Antibody replacements against a Nocardia helix-turn-helix protein

The target is a helix-turn-helix DNA binding domain protein from Nocardia: MIYESSRSITSSLTPEWARRSISDEEPAWELSWRPEQRFTREQARDAMELTQILSDPHSGTEGHRRAEEIAEWLGISVADAAEALYRRKLERGQS

The starting antibody Fv, numbered sequentially along its heavy (H:) and light (L:) chains, is: VH: EVQLVQSGAEVKKPGSSVKVSCKASGGTISNYAISWVRQAPGQGLEWMGGIVPSYGTINYAQKFQGRVTITADESTSTAYMELSSLRSEDTAVYYCARSLGLGMNVANPFGSWGQGTLVTVSS VL: NFMLTQPHSVSESPGKTVTISCTRSSGDIYLLGVYWYQQRPGSAPTTVIYRYDERPSGVPDRFSGSIDSSSNSASLTISGLKTEDEADYYCQSNDFVPRVAVFGGGTKLTVL

Here is the predicted structure of the unmutated complex.
């Protein structure tokens, strides 16, 4: 489940997040696993949906089709997203 | 639809090197992963390495590290694989493949495959 | 460092359904991805399953993929078998330390 406020977007299925920067530069939203890219609020919402799909093995074929659509819109390779999420999962398991 | 055309078959002596080319037409190689995969007679597929030309990202399989060099020329849409210190067990068909999608990651799945280049290493 | 294990061969009659397994020895196959390639004798490989269960354009819908996270395995299922499906099938998955592609050993499908 996705939870959204004016400054954050989170999920019950992953510790990853999106948040609005305190900077007034646009686009203002940042994503925990892609710190060098900024997003509009709508893009951050989509990025968190993608993140949740890749974190949930029960997403099925329809979920993965949706993930590819989002990835295309955002200019993010699904393979690159999966790698970033995997590396962060390993880091959390080490600490 | 991208088409990958590889250079012709080669016969080499042990200890020499071979350089195989892979030219793309009907598409670009610049932002795609270009991989080299070999198949010895009667054997399975073996990934050798890959490049994403626009990022300059290059990864090699550990087995070939030190003997393989993968390069690309974006202006001619051509990738190259050079394998040195050839041995008889390097006799194989060498394929190039371009990823289906864009990205920095050689893990992008392969979409288009070249026709293959037979390299025979015989004493 | 991981391996992908496939059965060496499978066979089935035309019109029937066959399933080819691919088990990853370590690392989450769901997140890291799995891909399937068909190679007919004397030909270059072609891609038949892109990421879990997606097919590139031109691949018949009788080809499907699935993942079983509990066994860390993937399956390629071919329904309505045709004699033209007789080929070798390879799975692929990835490693990220370093970034590499790894193939399974391949499965020879015979259509009898």
């Amino acid at each position: 489940m996705i939870y959204e406020s004016s400054r954050s977007i989170t999920s019950s299925l992953t510790p990853e997040w999106a948040r609005r920067s305190i900077s007034d530069e646009e686009p203002a939203w940042e994503l925990s696993w892609r710190p060098e890219q900024r997003f509009t609020r709508e893009q951050a919402r989509d990025a968190m949906e993608l993140t949740q799909i890749l974190s949930d093995p029960h997403s099925g074929t329809e979920g993965h089709r949706r993930a590819e659509e989002i990835a295309e819109w955002l200019g993010i390779s699904v393979a690159d997203a999966a790698e970033a999420l995997y590396r962060r999962k390993l880091e959390r398991g080490q600490s | 639809e991208v088409q990958l055309v590889q250079s012709g078959a080669e016969v080499k002596k042990p200890g020499s090197s071979v350089k195989v080319s892979c030219k793309a037409s009907g598409g670009t190689i610049s932002n795609y992963a270009i991989s080299w995969v070999r198949q010895a007679p009667g054997q399975g597929l073996e990934w050798m390495g890959g490049i994403v030309p626009s990022y300059g990202t290059i990864n090699y399989a550990q087995k070939f590290q030190g003997r393989v060099t993968i390069t690309a020329d974006e202006s001619t849409s051509t990738a190259y694989m050079e394998l040195s210190s050839l041995r008889s067990e390097d006799t194989a068909v060498y394929y190039c493949a371009r990823s289906l999608g864009l990205g920095m990651n050689v893990a992008n799945p392969f979409g288009s495959w070249g026709q293959g280049t037979l390299v025979t290493v015989s004493s | 460092n991981f391996m992908l294990t496939q059965p060496h061969s499978v066979s089935e009659s035309p019109g029937k359904t066959v399933t080819i397994s691919c088990t990853r020895s370590s690392g989450d196959i769901y997140l890291l991805g799995v891909y399937w390639y068909q190679q007919r004798p004397g030909s270059a490989p072609t891609t038949v399953i892109y990421r879990y269960d997606e097919r590139p354009s031109g691949v018949p819908d009788r080809f499907s993929g699935s993942i079983d996270s509990s066994s860390n395995s993937a399956s390629l299922t071919i329904s309505g078998l045709k004699t033209e499906d007789e080929a070798d099938y390879y799975c692929q998955s990835n490693d990220f330390v370093p970034r590499v592609a790894v193939f399974g050993g391949g499965t020879k499908l015979t259509v009898l």

Every structure here is computed, and every binding outcome is inferred from those models rather than measured.

L:Leu32, in CDR-L1, rests against the target's Tyr86. If the L:Leu32→Phe variant were made, would it lose grip on the target?

Prediction: No, its grip stays about the same, and the parent is kept. Phenylalanine also meets Tyr86, which apparently accepts either hydrophobic partner.

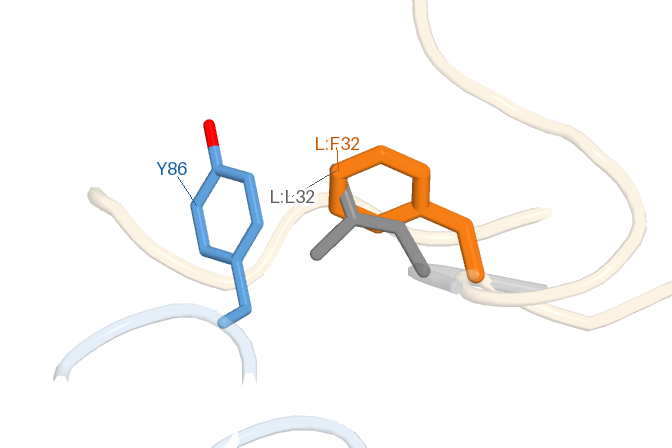
L:Leu32→Phe beside Tyr86, with the old side chain gray, the new one orange and target residues blue. Only one of the repeated predictions is pictured each time, with dashes for its possible hydrogen bonds; only those that persist from model to model count as bonds in the text.

H:Asn108, in CDR-H3, grazes the target's Ala79. Does H:Asn108→Asp, together with L:Leu32→Phe beside Tyr86, compromise recognition?

Prediction: Yes, severely, and no reliable binding pose emerges. Since the phenylalanine alone is neutral, suspicion falls on the aspartate.

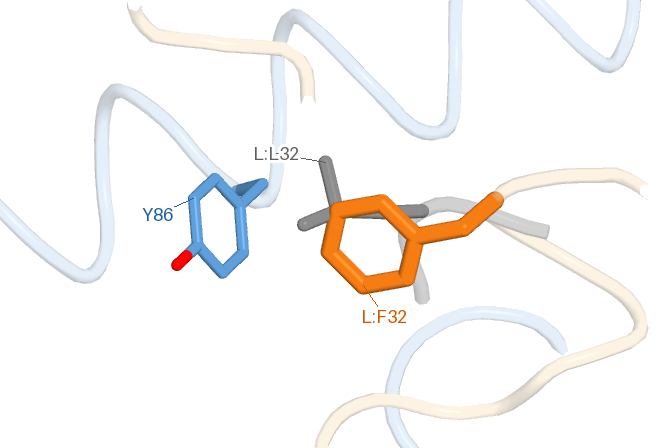
L:Leu32→Phe beside target Tyr86.

L:Val97, in CDR-L3, brushes the target's Arg87, while L:Leu32 meets Tyr86. With L:Leu32→Thr and L:Val97→Asn, would the binder hold on more firmly?

Prediction: No, far less firmly. The candidate cannot be placed with confidence. Making two hydrophobic side chains polar may weaken this patch, but their effects cannot be separated.

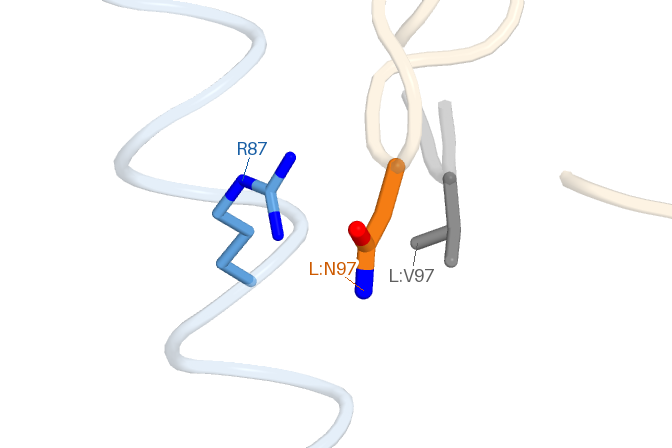
L:Val97→Asn, overlaid on the parent's pose, with target Arg87.

If H:Asn108→Asp were made alone, at that light contact with Ala79, would the binder lose grip?

Prediction: Yes, its grip loosens greatly, again without a dependable pose. Aspartate has nearly the shape of asparagine, so the likely trouble is the lost hydrogen-bond donor or the added charge near the target's Asp80.

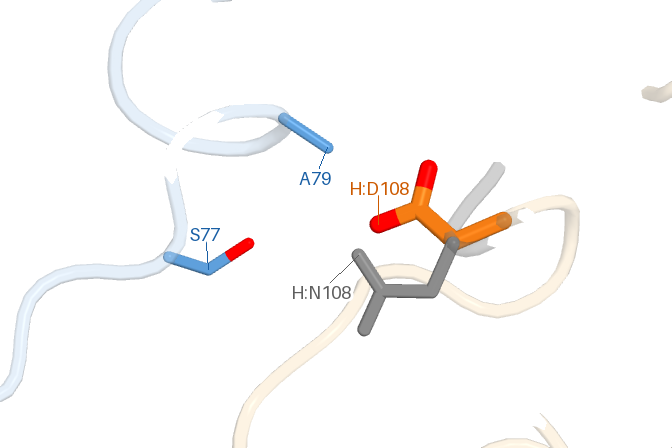
H:Asn108→Asp, overlaid on the parent's pose, with target Ser77 and Ala79.

L:Asp28 forms a salt bridge with the target's Lys89, L:Arg51 touches Val78, and framework L:Tyr50 has no lasting contact. L:Phe96 lies against Glu83 and Tyr86, with a backbone hydrogen bond to Arg87. Do L:Asp28→Phe, L:Tyr50→Asn, L:Arg51→Met and L:Phe96→Ala compromise recognition?

Prediction: Yes, badly. No convincing complex forms. Removing a salt bridge and an interface ring together is plausibly too much, though no single replacement can be blamed.

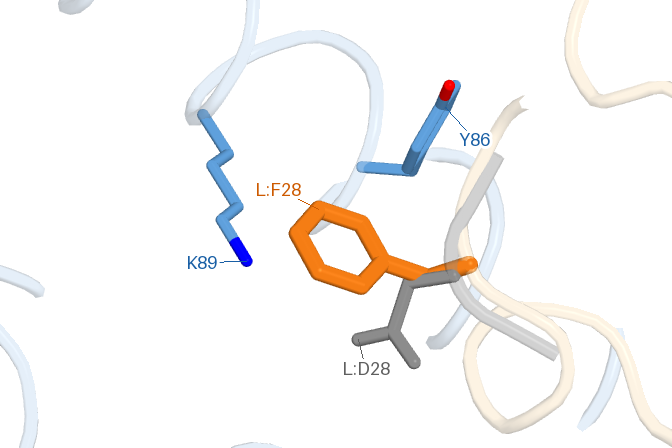
L:Asp28→Phe, overlaid on the parent's pose, with target Tyr86 and Lys89.

H:Asn105 hydrogen-bonds to the target's Glu83. L:Tyr30 nestles among Leu54, Asp56, Pro57 and His64, hydrogen-bonding to His64 and the backbone of Ile53 and Asp56. Would H:Asn105→Asp with L:Tyr30→Phe give a firmer hold?

Prediction: No, a much weaker one, with the pose uncertain. Aspartate may repel Glu83, and phenylalanine lacks tyrosine's hydrogen-bonding hydroxyl. Either could be responsible.

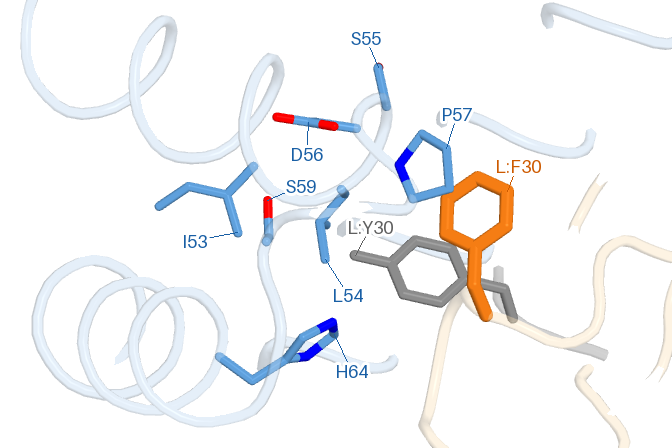
L:Tyr30→Phe among target residues including Ile53, Asp56, Pro57 and His64.

H:Val106, in CDR-H3, makes no consistent contact with the target. Would an H:Val106→Ile variant lose grip?

Prediction: No, its grip is essentially unchanged, and the parent stays. Isoleucine finds no partner either, so its extra carbon seems to add nothing.

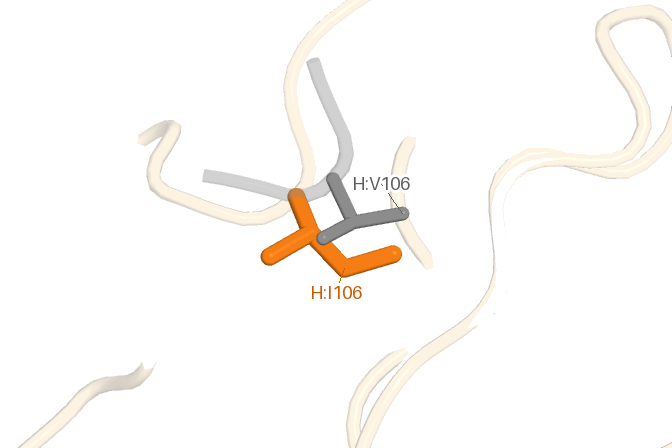
H:Val106→Ile, with no target residue near enough to draw.

H:Met104 just reaches the target's Asp80, and L:Asn94, in CDR-L3, has no regular target partner. Do H:Met104→Glu and L:Asn94→Pro compromise recognition?

Prediction: No, recognition improves, and this candidate becomes the parent. The contacts do not explain why: glutamate brings a like charge near Asp80, and proline stays off the target. Proline might steady its loop.

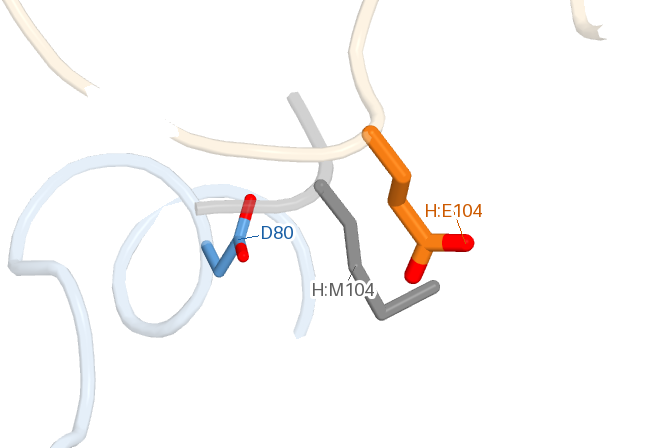
H:Met104→Glu beside target Asp80.

H:Leu102 skims the target's Ser77, H:Gly101 and H:Ala107 lack stable contacts, and L:Leu32 still meets Tyr86. With H:Gly101→Ser, H:Leu102→Arg, H:Ala107→Ser and L:Leu32→Phe, would the binder hold on more firmly?

Prediction: Yes, more firmly, and all four carry forward. The arginine brushes Ser77 and Asp80, the phenylalanine meets Tyr86, and neither serine engages. H:Asn105 gains a backbone hydrogen bond to Asp80 and L:Asp53 a salt bridge with Arg65, while L:Tyr30 loses its original hydrogen bonds. The benefit may come from this resettling, with no one replacement earning the credit.

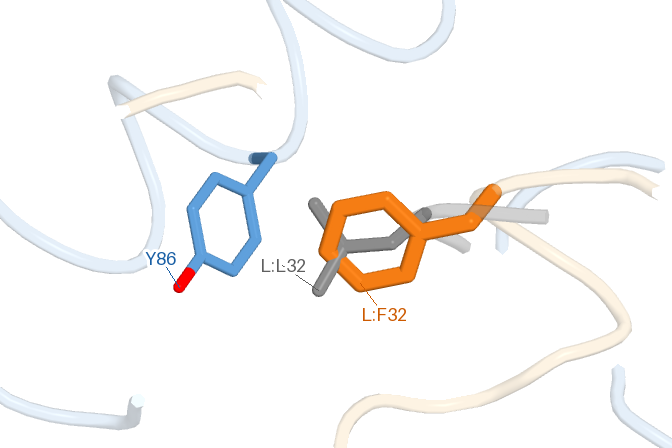
L:Leu32→Phe next to target Tyr86.

H:Glu104 now makes a backbone hydrogen bond to the target's Asp80, despite their like charges. If it were reverted by H:Glu104→Met, would the binder lose grip?

Prediction: No, its grip stays about the same, and the parent keeps glutamate. Methionine preserves the backbone bond. This hints that L:Pro94 supplied the earlier gain, although the surrounding sequence has since changed.

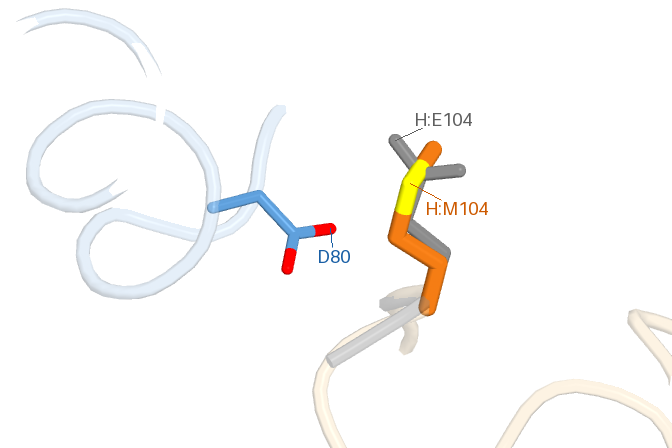
H:Glu104→Met beside target Asp80.

L:Glu54, in CDR-L2, lies against the target's Glu68. Does L:Glu54→Arg compromise recognition?

Prediction: No, recognition improves, and arginine joins the parent. It keeps the Glu68 contact and forms a salt bridge with Glu72, so a positive charge probably suits this acidic helix face. Elsewhere, H:Glu104 pairs with Arg34, H:Ser107 takes over from H:Asn105 in hydrogen-bonding to Glu83, and L:Asp28 loses its bridge to Lys89.

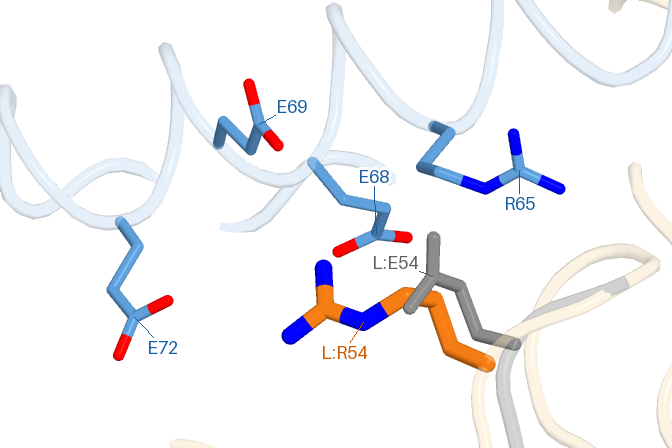
L:Glu54→Arg with target Arg65, Glu68, Glu69 and Glu72.

L:Arg99, in CDR-L3, presses against the target's Glu83 in a salt bridge, but also sits near the positive Arg87. Would L:Arg99→Tyr make the binder hold on more firmly?

Prediction: No, less firmly. Tyrosine touches and hydrogen-bonds to both residues, while L:Val97 loses contact with Leu90. The salt bridge seems to be worth more than those bonds and the relief from repulsion.

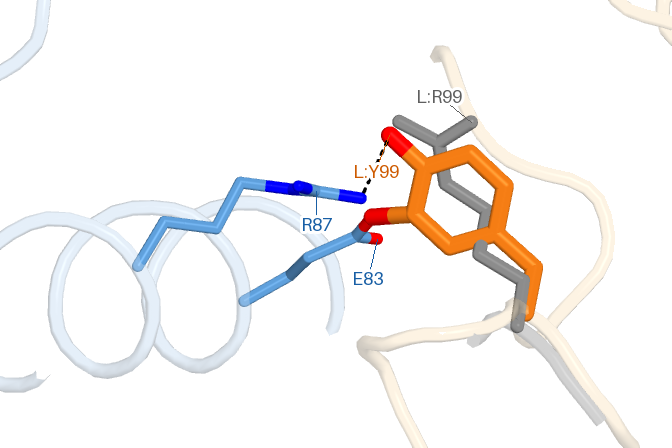
L:Arg99→Tyr with target Glu83 and Arg87.

L:Phe96 covers the target's Ala82, Glu83 and Tyr86 and has its backbone hydrogen bond to Arg87. If the L:Phe96→Leu variant were made, would it lose grip?

Prediction: Yes, its grip loosens sharply. Leucine reaches the same side chains, but the Arg87 bond disappears, as do the links from H:Glu104 to Arg34 and H:Ser107 to Glu83. A broad, flat ring probably seats the binder on this helix in a way that a branched side chain cannot.

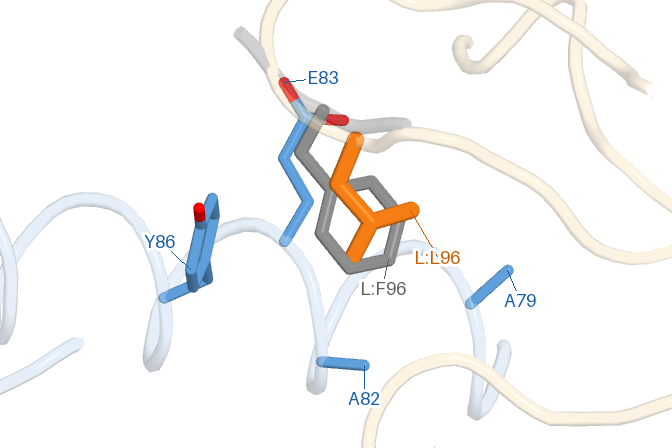
L:Phe96→Leu with target Ala79, Ala82, Glu83 and Tyr86.

L:Tyr30 lies along the target from Leu54 to Pro57, with a backbone hydrogen bond to His64, and L:Leu31 touches Leu54, Ala82 and Tyr86. Do L:Tyr30→Arg and L:Leu31→Ile compromise recognition?

Prediction: Yes, recognition suffers. Arginine meets Pro57 and Ser59 and bonds to the Pro57 backbone, while isoleucine only grazes Ala82 and Tyr86. Looser packing at either position could account for the loss.

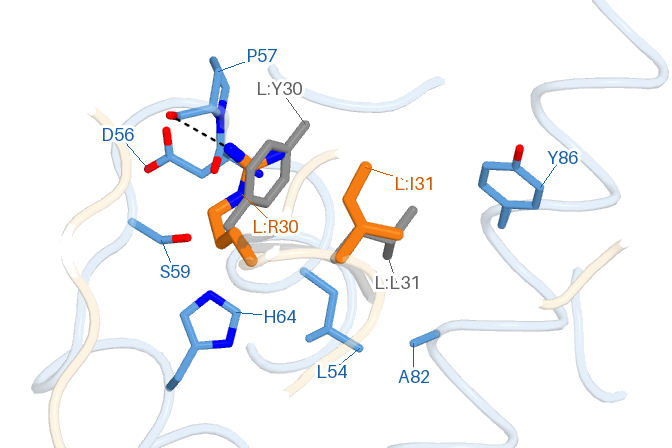
L:Tyr30→Arg and L:Leu31→Ile with target residues including Leu54, Pro57, Ser59, Ala82 and Tyr86.

H:Pro109, in CDR-H3, has only a glancing contact with the target's Ala79. With H:Pro109→Gly, would the binder hold on more firmly?

Prediction: Yes, more firmly, and this becomes the parent. Glycine has no steady contact itself, but L:Tyr30 recovers its hydrogen bonds to His64 and the backbone of Ile53 and Asp56, while L:Ile67 leaves Gly60 and Thr61. The effect looks indirect, perhaps because a more flexible loop lets the antibody settle differently.

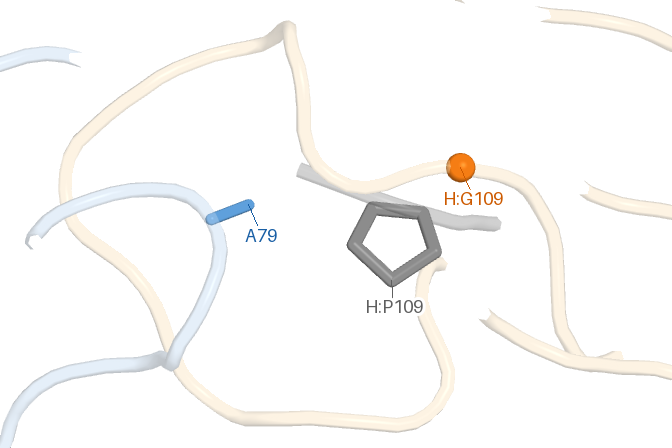
H:Pro109→Gly beside target Ala79.

H:Gly103 skims the target's Ser77 and Asp80, L:Arg51 touches Val78, and L:Leu31 and L:Phe96 both rest on Ala82 and Tyr86. Would a variant with H:Gly103→His, L:Leu31→Tyr, L:Arg51→Glu and L:Phe96→Tyr lose grip?

Prediction: Yes, by a wide margin. L:Tyr96 keeps the old ring's contacts, but L:Tyr31 shifts to Ser55 and Pro57, and L:Glu51 faces the like charge of Glu68. H:His103 bonds to Ser77, while H:Asn105 loses its hydrogen bond to Asp80 and H:Asn108 those to Ser77 and Asp80. Several of these changes may contribute.

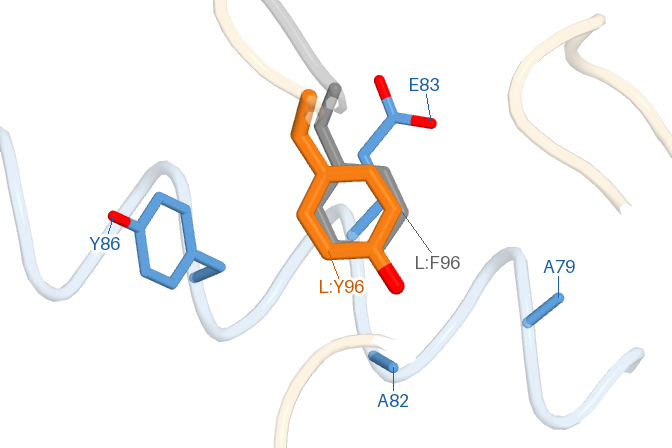
L:Phe96→Tyr with target Ala79, Ala82, Glu83 and Tyr86.

H:Tyr55, in CDR-H2, brushes the target's Gly75. L:Leu31 meets Ala82 and Tyr86, L:Tyr52 leans on Leu54 and His64, and L:Arg99 pairs with Glu83. Do H:Tyr55→Ser, L:Leu31→Thr, L:Tyr52→Ser and L:Arg99→Gln compromise recognition?

Prediction: Yes, greatly. Neither serine holds a contact, threonine retains only Tyr86, and glutamine offers Glu83 a hydrogen bond in place of a salt bridge. H:Glu104 also lets go of Arg34 and Asp80. Together, the smaller side chains probably leave too much surface uncovered.

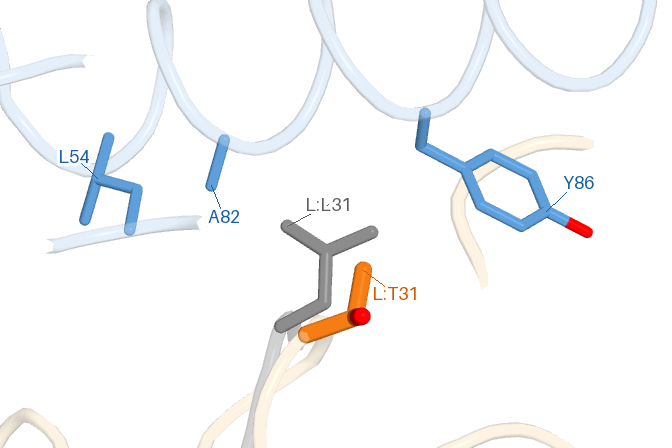
L:Leu31→Thr with target Leu54, Ala82 and Tyr86.

H:Gly103 sits just within reach of the target's Ser77 and Asp80. Would H:Gly103→Lys alone give a firmer hold?

Prediction: No, a weaker one. Lysine bonds to the Gly75 backbone and, through its own backbone, to Ser77, but H:Asn105 and H:Asn108 lose the same hydrogen bonds as in the histidine candidate. A bulky side chain here seems to displace those asparagines.

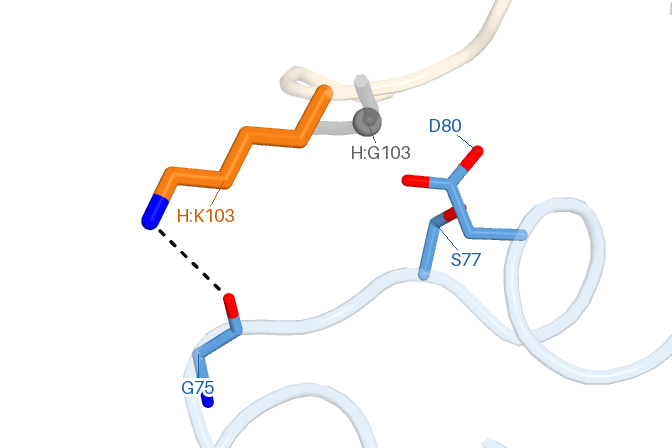
H:Gly103→Lys with target Gly75, Ser77 and Asp80.

The best design overall, predicted to bind far better than the start and with a confidently modelled interface, carries H:Gly101→Ser, H:Leu102→Arg, H:Met104→Glu, H:Ala107→Ser, H:Pro109→Gly, L:Leu32→Phe, L:Glu54→Arg and L:Asn94→Pro: VH: EVQLVQSGAEVKKPGSSVKVSCKASGGTISNYAISWVRQAPGQGLEWMGGIVPSYGTINYAQKFQGRVTITADESTSTAYMELSSLRSEDTAVYYCARSLSRGENVSNGFGSWGQGTLVTVSS VL: NFMLTQPHSVSESPGKTVTISCTRSSGDIYLFGVYWYQQRPGSAPTTVIYRYDRRPSGVPDRFSGSIDSSSNSASLTISGLKTEDEADYYCQSPDFVPRVAVFGGGTKLTVL

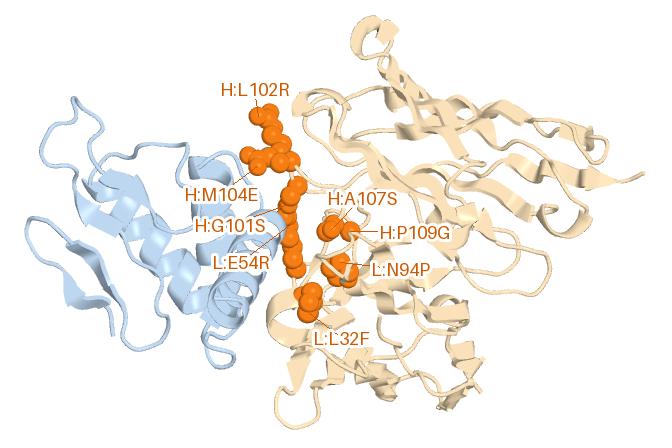
The final complex, with the target pale blue, the binder pale orange and side chains that differ from the start as orange spheres.

What, then, does this target want? On its helix from Ala82 to Arg87, the predictions favor an aromatic ring at L:96, hydrophobic neighbors at L:31, L:32 and L:97, and arginine at L:99 to pair with Glu83. Around the target's Leu54 and His64 they favor keeping L:Tyr30 and L:Tyr52, although neither is tested alone. Facing Glu68 and Glu72, they prefer a positive charge at L:54.

In CDR-H3, the predictions favor neutral amides at H:105 and H:108 for hydrogen bonding around Ser77 and Asp80, with glycine at H:103 and H:109, probably for room and flexibility. H:104 and H:106 tolerate the alternatives tried. The models argue against aspartate at H:108, bulk at H:103, leucine in place of the L:96 ring, and trading the Glu83 salt bridge for hydrogen bonds.